# Designing an antibody Fv against a LuxR regulatory protein

The target is "Regulatory protein, LuxR:Response regulator receiver" from the Terrabacteria group, possibly a single domain of it.

Target sequence: MPAQLFPDLTEREREVLALIAQGHGNQAIADQLFLSLKTVRNHVSNIFSKLQVADRAQAILRAREAGLGQGRG

Starting Fv, numbered sequentially along each chain: VH: EVQLVESGGGVVQPGRSLRLSCAASGFTFRRSRMHWVRQAPGKGLEWVAVIYIVATLIYYADSVKGRFTISRDNSKSTLYLQMNNLRAEDTAVYYCARTDPPASPNSLKDSSTIAYWGQGTLVTVSS VL: QSVLTQPPSVSAAPGQKVTISCSGSSSNIGSGSVSWYQQLPGTAPKLLIYDNNKRPSGIPDRFSGSKSGTSATLGITGLQTGDEADYYCGTFDTSQIIGVFGGGTKLTVL

Backbone model:
């Protein structure tokens, strides 16, 4: 049940994490979501805290294992 | 002025298909989360599908999963709902709906609010 | 079978006050922002309250919203006959990753 793997994430945080899982950097995420780079960095930090991961590579791995960003809602 | 105009509704027999369209204007379409919400005659509102700015994030109500497909064409500012294998229970007014983008690019706040609704298009599935 | 529970109907005289409740769970009202929608007869729904208690431009302050725990409340004071409508609460459900609505409450102004 992939929809339940990250229950603490907001809808915005799910969008950011999906783009992270697709390999986008923070500037590309900011451009796609119409957010400032600072705001994206804050979302990324909150996501890492909620997922209890130390870095982006771990976040990407967790998201891809859950199928996030693959269109399998 | 934000406008959402649905089209494609009509009377069809069970098992048939319809494609709904929603023409959007008055805002930057690609910046919005878009929804289909339906309302059966005399009944309440039911969230049918959502497509996010990240177009690979798509979710459906269980009642339509596998039969309906939401999509968007940002170049035409148009939202679609392909409805296959229609059933009598799918009879409803179908609304195109929009969640506003963040108030500021600097805001961490998120909204699941449907700020704007179209007029609806009626789909009737009957023998 | 709505995910969010609302009373089917409420009524009061013009000038009076009513409240409409909306009960949910930790996966929806408990974790998300609540919105309220007014649907006048024969029309599309209209946003009435967002972010639990905020009013969009053009909505008078006699409409108010609040949220506590897994419940939300819409308050309407100074009732007018034009307020006769169906009222829906809505929010995001984190377990289904889609929005959910209450079953709706029909307001009659007697």

All structures and effects on binding here are computed, not measured.

## Round 1

Problem: How is VL Thr94→Val, in CDR-L3, predicted to change binding?

Solution: Predicted binding stays about the same, and the starting design remains the current lead. Both side chains only graze target Pro7 and Arg14, so the hydroxyl seems dispensable. VH Tyr59 gains contact with target Ala3, without evident benefit.

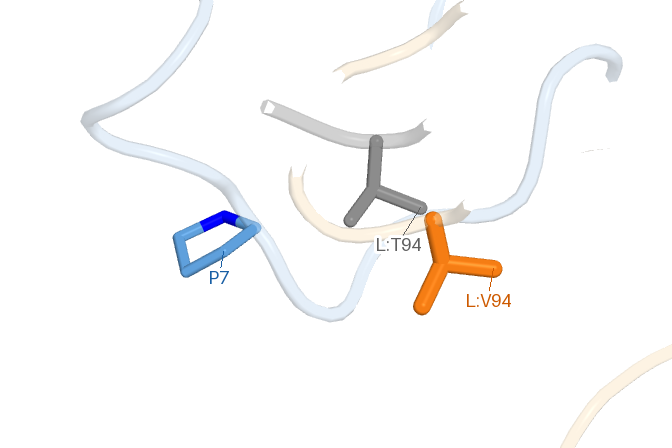
VL Thr94→Val near target Pro7, with the old side chain gray, the new one orange and target residues blue. Throughout, dashed lines are the polar contacts of just the one model drawn; only those that persist from model to model count as bonds in the text.

## Round 2

Problem: Is VL Phe92→Leu, in CDR-L3, expected to raise, lower or preserve binding?

Solution: It raises predicted binding and becomes the current lead. Both residues pack against target Glu11, while VH Pro105 loses a backbone hydrogen bond to target Ser36. The smaller leucine may fit more comfortably, but the contacts do not explain the gain.

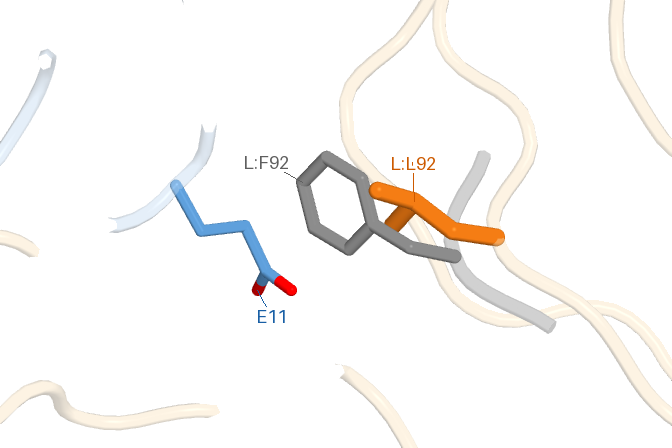
VL Phe92→Leu beside target Glu11.

## Round 3

Problem: Does VH Arg33→Asn, in CDR-H1, impair modelled binding?

Solution: Yes, severely, and it is discarded. Arginine packs on target Glu11 and forms salt bridges with Glu11 and Glu15, despite the like charge of target Arg12 nearby. The variant has no reliable pose, probably because short, neutral asparagine cannot replace those bridges.

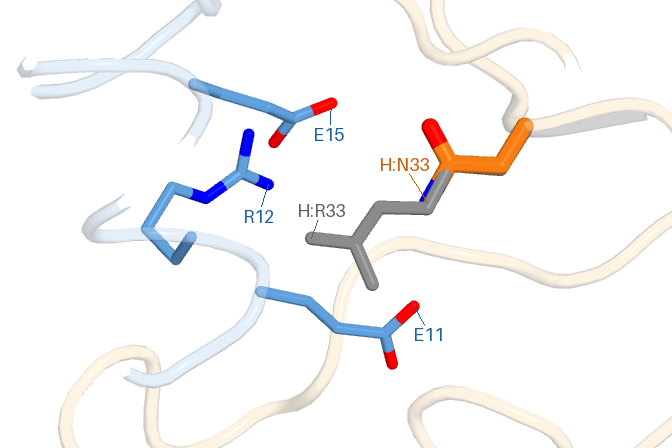
VH Arg33→Asn laid onto the earlier design's pose, with target Glu11, Arg12 and Glu15.

## Round 4

Problem: Will VH Tyr52→Leu, in CDR-H2, let the binder engage the target more strongly?

Solution: No, far less strongly by prediction, so tyrosine stays. It hydrogen-bonds to target Glu11 and rests against both Glu11 and Glu15. Leucine has neither the hydroxyl nor the broad ring, which may be why no convincing complex emerges.

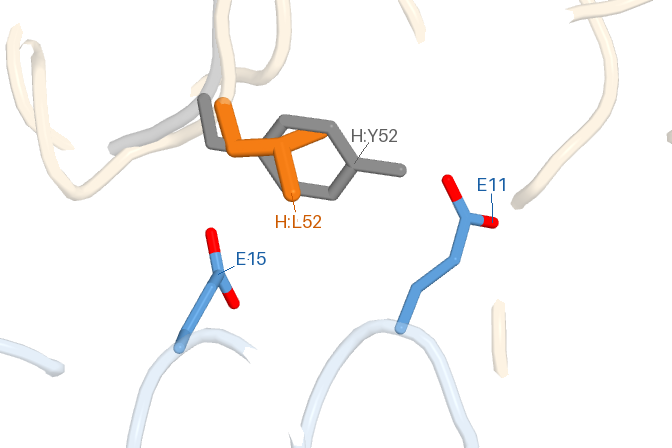
VH Tyr52→Leu superimposed on the earlier pose, with target Glu11 and Glu15.

## Round 5

Problem: Does VH Ile53→Asn, in CDR-H2, disrupt the computed association?

Solution: Yes, badly, and isoleucine is kept. Its side chain packs on target Leu33 while its backbone hydrogen-bonds to target Glu15. The variant cannot be placed with confidence. Since asparagine could offer the same backbone bond, lost hydrophobic packing is the likelier cause.

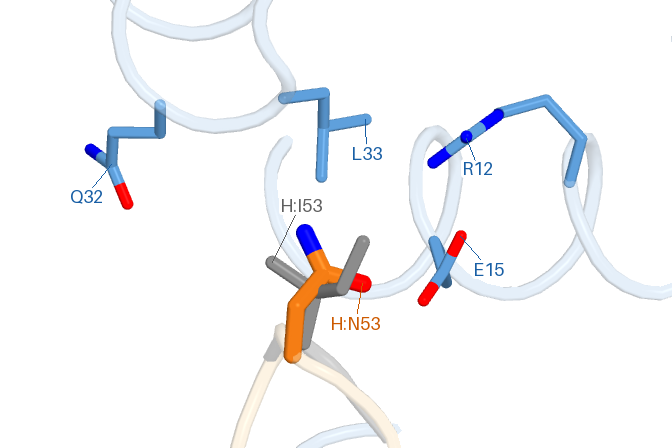
VH Ile53→Asn overlaid on the earlier pose, with target Arg12, Glu15, Gln32 and Leu33.

## Round 6

Problem: Would swapping the current lead for the CDR-H3 variant VH Pro102→Asp improve our hit?

Solution: No, it is a large predicted setback. Proline lies against target Arg12, and although aspartate might seem a natural partner for arginine, the variant finds no dependable pose. Perhaps a negative charge is unwelcome on a loop that already brings VH Asp110 close to target Glu11.

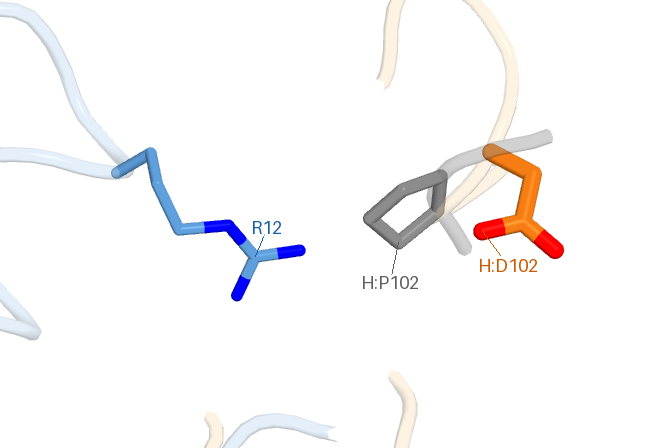
VH Pro102→Asp beside target Arg12.

## Round 7

Problem: What does VH Tyr52→Asp, in CDR-H2, do to predicted binding?

Solution: It erodes predicted binding sharply and is dropped. No credible pose remains to replace tyrosine's hydrogen bond to target Glu11 and its packing on Glu11 and Glu15. Those glutamates may repel aspartate, but neutral leucine also fares badly, suggesting that the ring and hydroxyl themselves matter.

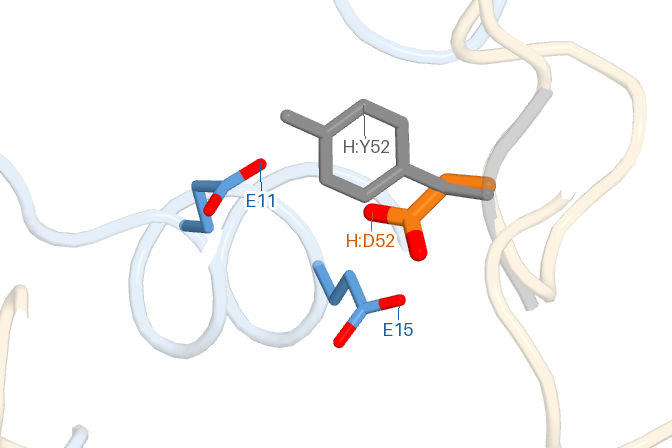
VH Tyr52→Asp laid onto the earlier pose, with target Glu11 and Glu15.

## Round 8

Problem: Does VH Val54→Phe, in CDR-H2, raise, lower or preserve modelled binding?

Solution: It lowers modelled binding greatly, so valine stays. Valine nestles against Glu15 and Leu19 on a target helix, whereas the variant's placement is uncertain. Phenylalanine is also hydrophobic, so its bulk is the probable obstacle.

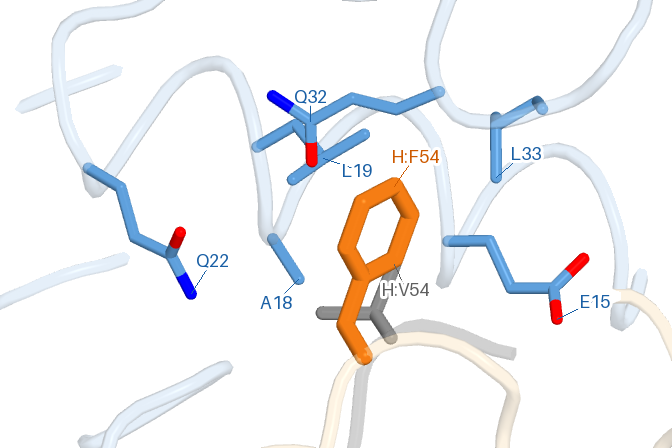
VH Val54→Phe overlaid on the earlier pose, with target Glu15, Ala18, Leu19, Gln22, Gln32 and Leu33.

## Round 9

Problem: Does VH Ser111→Asn, in CDR-H3, impair binding?

Solution: Yes, predicted binding is impaired, and serine is retained. Serine brushes target Glu11, while asparagine makes no lasting contact. So faint a touch hardly explains the decline; the larger side chain may disturb the loop.

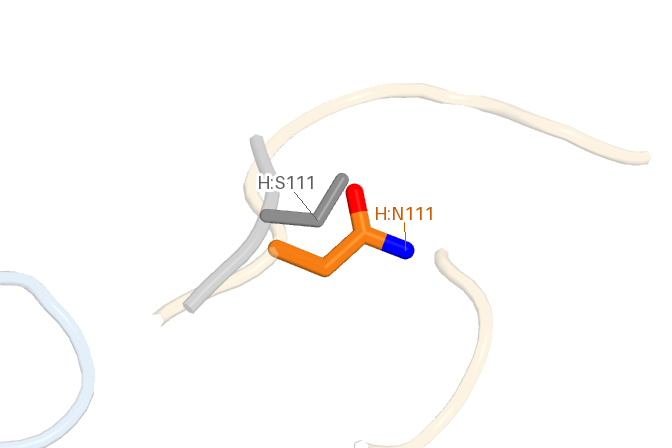
VH Ser111→Asn, with no target residue close enough to draw.

## Round 10

Problem: Will VL Gly99→Arg, in CDR-L3, strengthen engagement of the target?

Solution: Yes, the binder is predicted to engage more strongly, and this becomes the current lead. Glycine has no persistent contact, but arginine reaches target Glu11 and forms a salt bridge. That likely drives the gain, adding positive charge at a glutamate that also has VH Asp110 nearby. Elsewhere, VH Tyr59 picks up target Ala3 and VL Ile97 lets go of target Leu5.

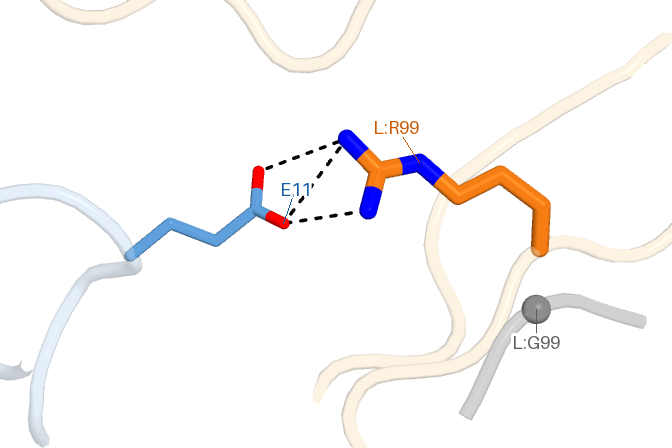
VL Gly99→Arg beside target Glu11.

## Round 11

Problem: Does VL Ile98→Thr, in CDR-L3, disrupt association?

Solution: No, computed association is essentially unaffected, and the current lead stands. Neither residue keeps contact with the target. VH Ile53 gains packing on target Glu15 and VH Ser112 a hydrogen bond to target Glu11, while VH Tyr59 leaves target Ala3, with no apparent net effect.

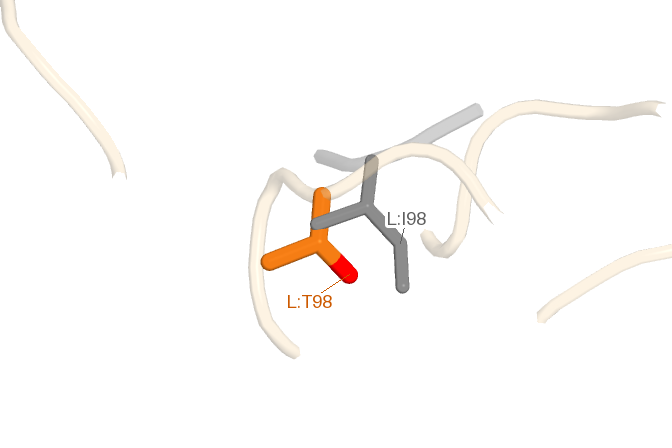
VL Ile98→Thr, with no target residue within drawing range.

## Round 12

Problem: Would the CDR-H3 variant VH Lys109→Ser improve on the current lead?

Solution: No, it is a lateral move in the predictions and is not adopted. Neither residue touches the target consistently, so this positive charge appears to contribute little. Again VH Ile53 gains target Glu15 and VH Tyr59 loses target Ala3.

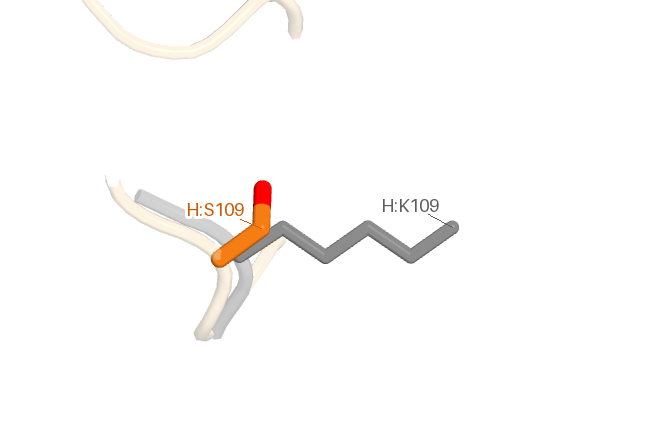
VH Lys109→Ser, with no target residue near enough to show.

## Round 13

Problem: How is VH Pro102→Trp, in CDR-H3, expected to change binding?

Solution: It leaves predicted binding roughly as is, and proline stays. In the current lead proline only skims target Arg12, and tryptophan holds no stable contact. VH Ile53 gains packing on target Glu15, while VH Asn106 loses its backbone hydrogen bond to target Thr39. Proline thus seems replaceable, which points to charge as aspartate's problem, although that substitution was made on an earlier lead.

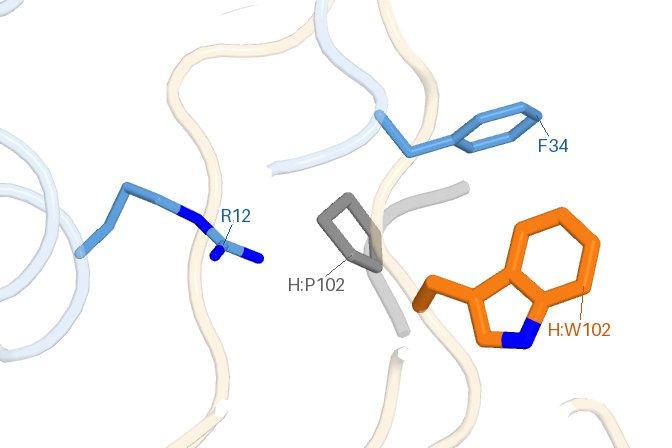
VH Pro102→Trp with target Arg12 and Phe34.

## Round 14

Problem: Is VL Ser33→Lys, in CDR-L1, predicted to raise, lower or preserve binding?

Solution: It preserves predicted binding and is not carried forward. Neither serine nor lysine settles against the target. Extra positive charge apparently offers little without an acidic partner in reach.

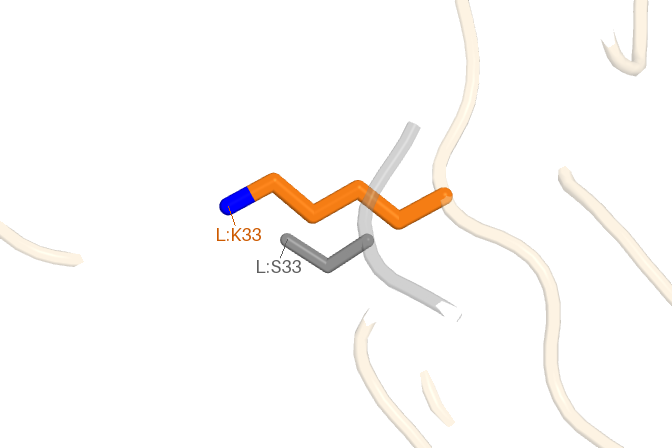
VL Ser33→Lys, with no target residue close enough to draw.

## Round 15

Problem: Does VH Ser107→Lys, in CDR-H3, impair binding?

Solution: No, modelled binding is left intact, and the current lead is unchanged. Both residues lightly touch target Leu35 and Thr39, neither of which offers lysine a charged partner. VH Pro102 now packs on target Arg12, to no clear advantage.

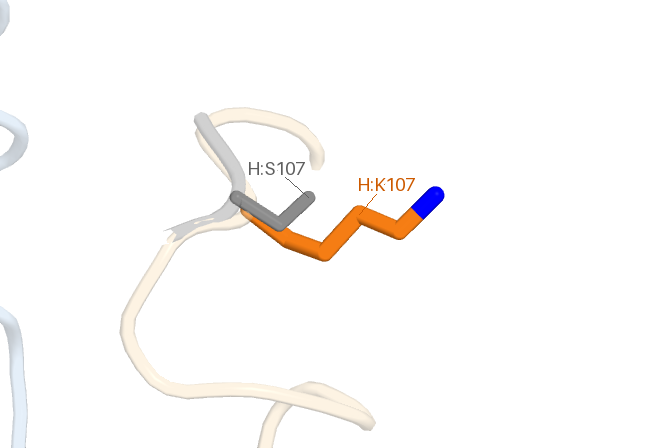
VH Ser107→Lys, with no target residue within drawing range.

## Round 16

Problem: Will VH Asn106→Asp, in CDR-H3, make the binder engage more strongly?

Solution: No, about as strongly by prediction, so asparagine stays. Both hydrogen-bond to target Ser36 and, through the backbone, to target Thr39. Their similar shapes and shared ability to accept a hydrogen bond probably make them interchangeable here.

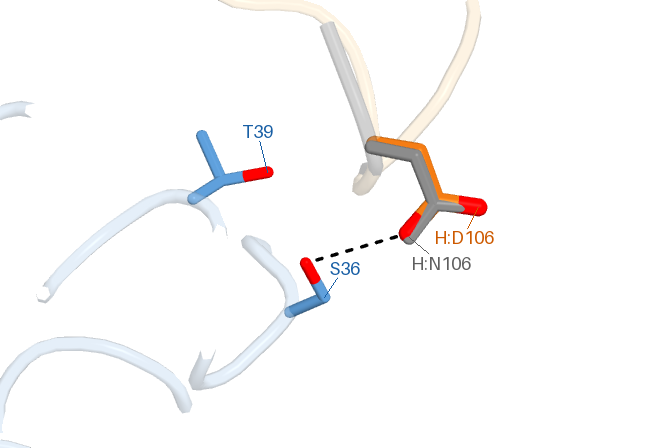
VH Asn106→Asp with target Ser36 and Thr39.

## Round 17

Problem: Does VL Ser95→Asn, in CDR-L3, disrupt association?

Solution: No, predicted association is much the same, and the current lead holds. Serine grazes target Ala3, while asparagine grazes target Gln4 and Pro7. Trading such fleeting contacts near the target's N-terminus seems to matter little.

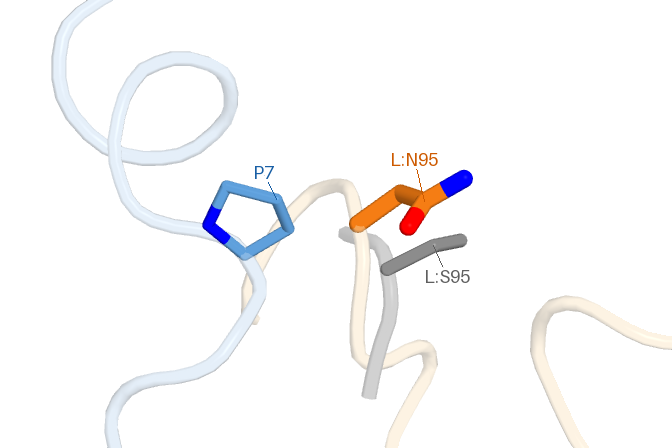
VL Ser95→Asn near target Pro7.

## Round 18

Problem: Would replacing the current lead with the CDR-L3 variant VL Ile97→Phe improve our hit?

Solution: No, the computed change is lateral, and isoleucine remains. Phenylalanine keeps the packing on target Ala3 and Arg14 and adds target Glu11, while VH Leu57 gains target Met1. There appears to be room for a ring, but extra contact brings no clear reward.

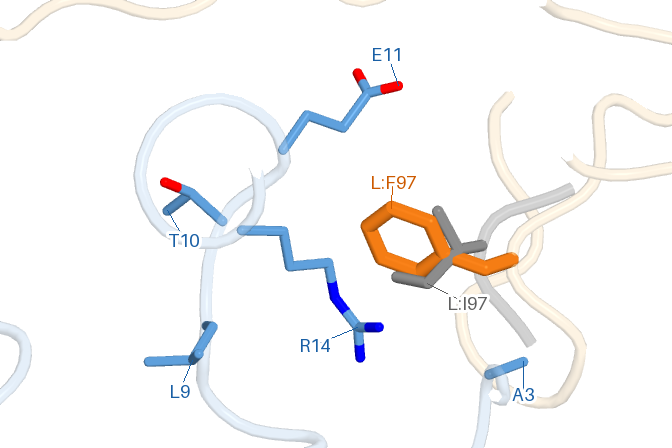
VL Ile97→Phe with target Ala3, Leu9, Thr10, Glu11 and Arg14.

## The final design

The best design carries VL Phe92→Leu and VL Gly99→Arg. It is predicted to bind far better than the start, with moderate confidence in the modelled interface.

Final sequence: VH: EVQLVESGGGVVQPGRSLRLSCAASGFTFRRSRMHWVRQAPGKGLEWVAVIYIVATLIYYADSVKGRFTISRDNSKSTLYLQMNNLRAEDTAVYYCARTDPPASPNSLKDSSTIAYWGQGTLVTVSS VL: QSVLTQPPSVSAAPGQKVTISCSGSSSNIGSGSVSWYQQLPGTAPKLLIYDNNKRPSGIPDRFSGSKSGTSATLGITGLQTGDEADYYCGTLDTSQIIRVFGGGTKLTVL

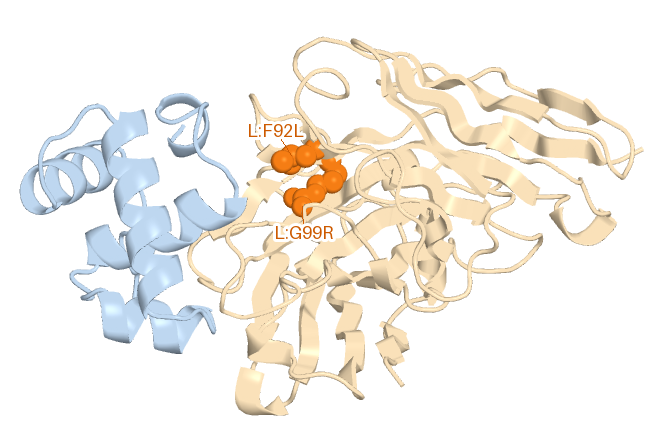
The final complex, with the target pale blue, the binder pale orange and side chains that differ from the start as orange spheres.

## What this target wants from a binder

The predictions favor a binder built around the helical target residues Glu11 and Glu15. Long, positive side chains at VH Arg33 and VL Arg99 supply salt bridges, VH Tyr52 offers a ring and a hydrogen bond, and leucine is preferred to phenylalanine at VL position 92. Alongside, they favor hydrophobic VH Ile53 against target Leu33 and compact VH Val54 against target Leu19.

In CDR-H3, VH Pro105 and Asn106 hydrogen-bond to target Ser36 and Thr39, with aspartate an acceptable substitute at 106. VH Arg30 and Arg31 on target Phe34, VH Leu57 on target Arg14 and Glu15, VH Leu108 on target Asn42 and His43, and VH Asp110 on target Arg12 also contribute contacts, though their side-chain preferences are untested.

In VH, the predictions argue against losing Arg33 or Tyr52, a polar residue at 53, bulk at 54, aspartate at 102 and asparagine at 111. Changes at the fringe mostly do little, and added positive charge is favored only where it reaches an acidic partner.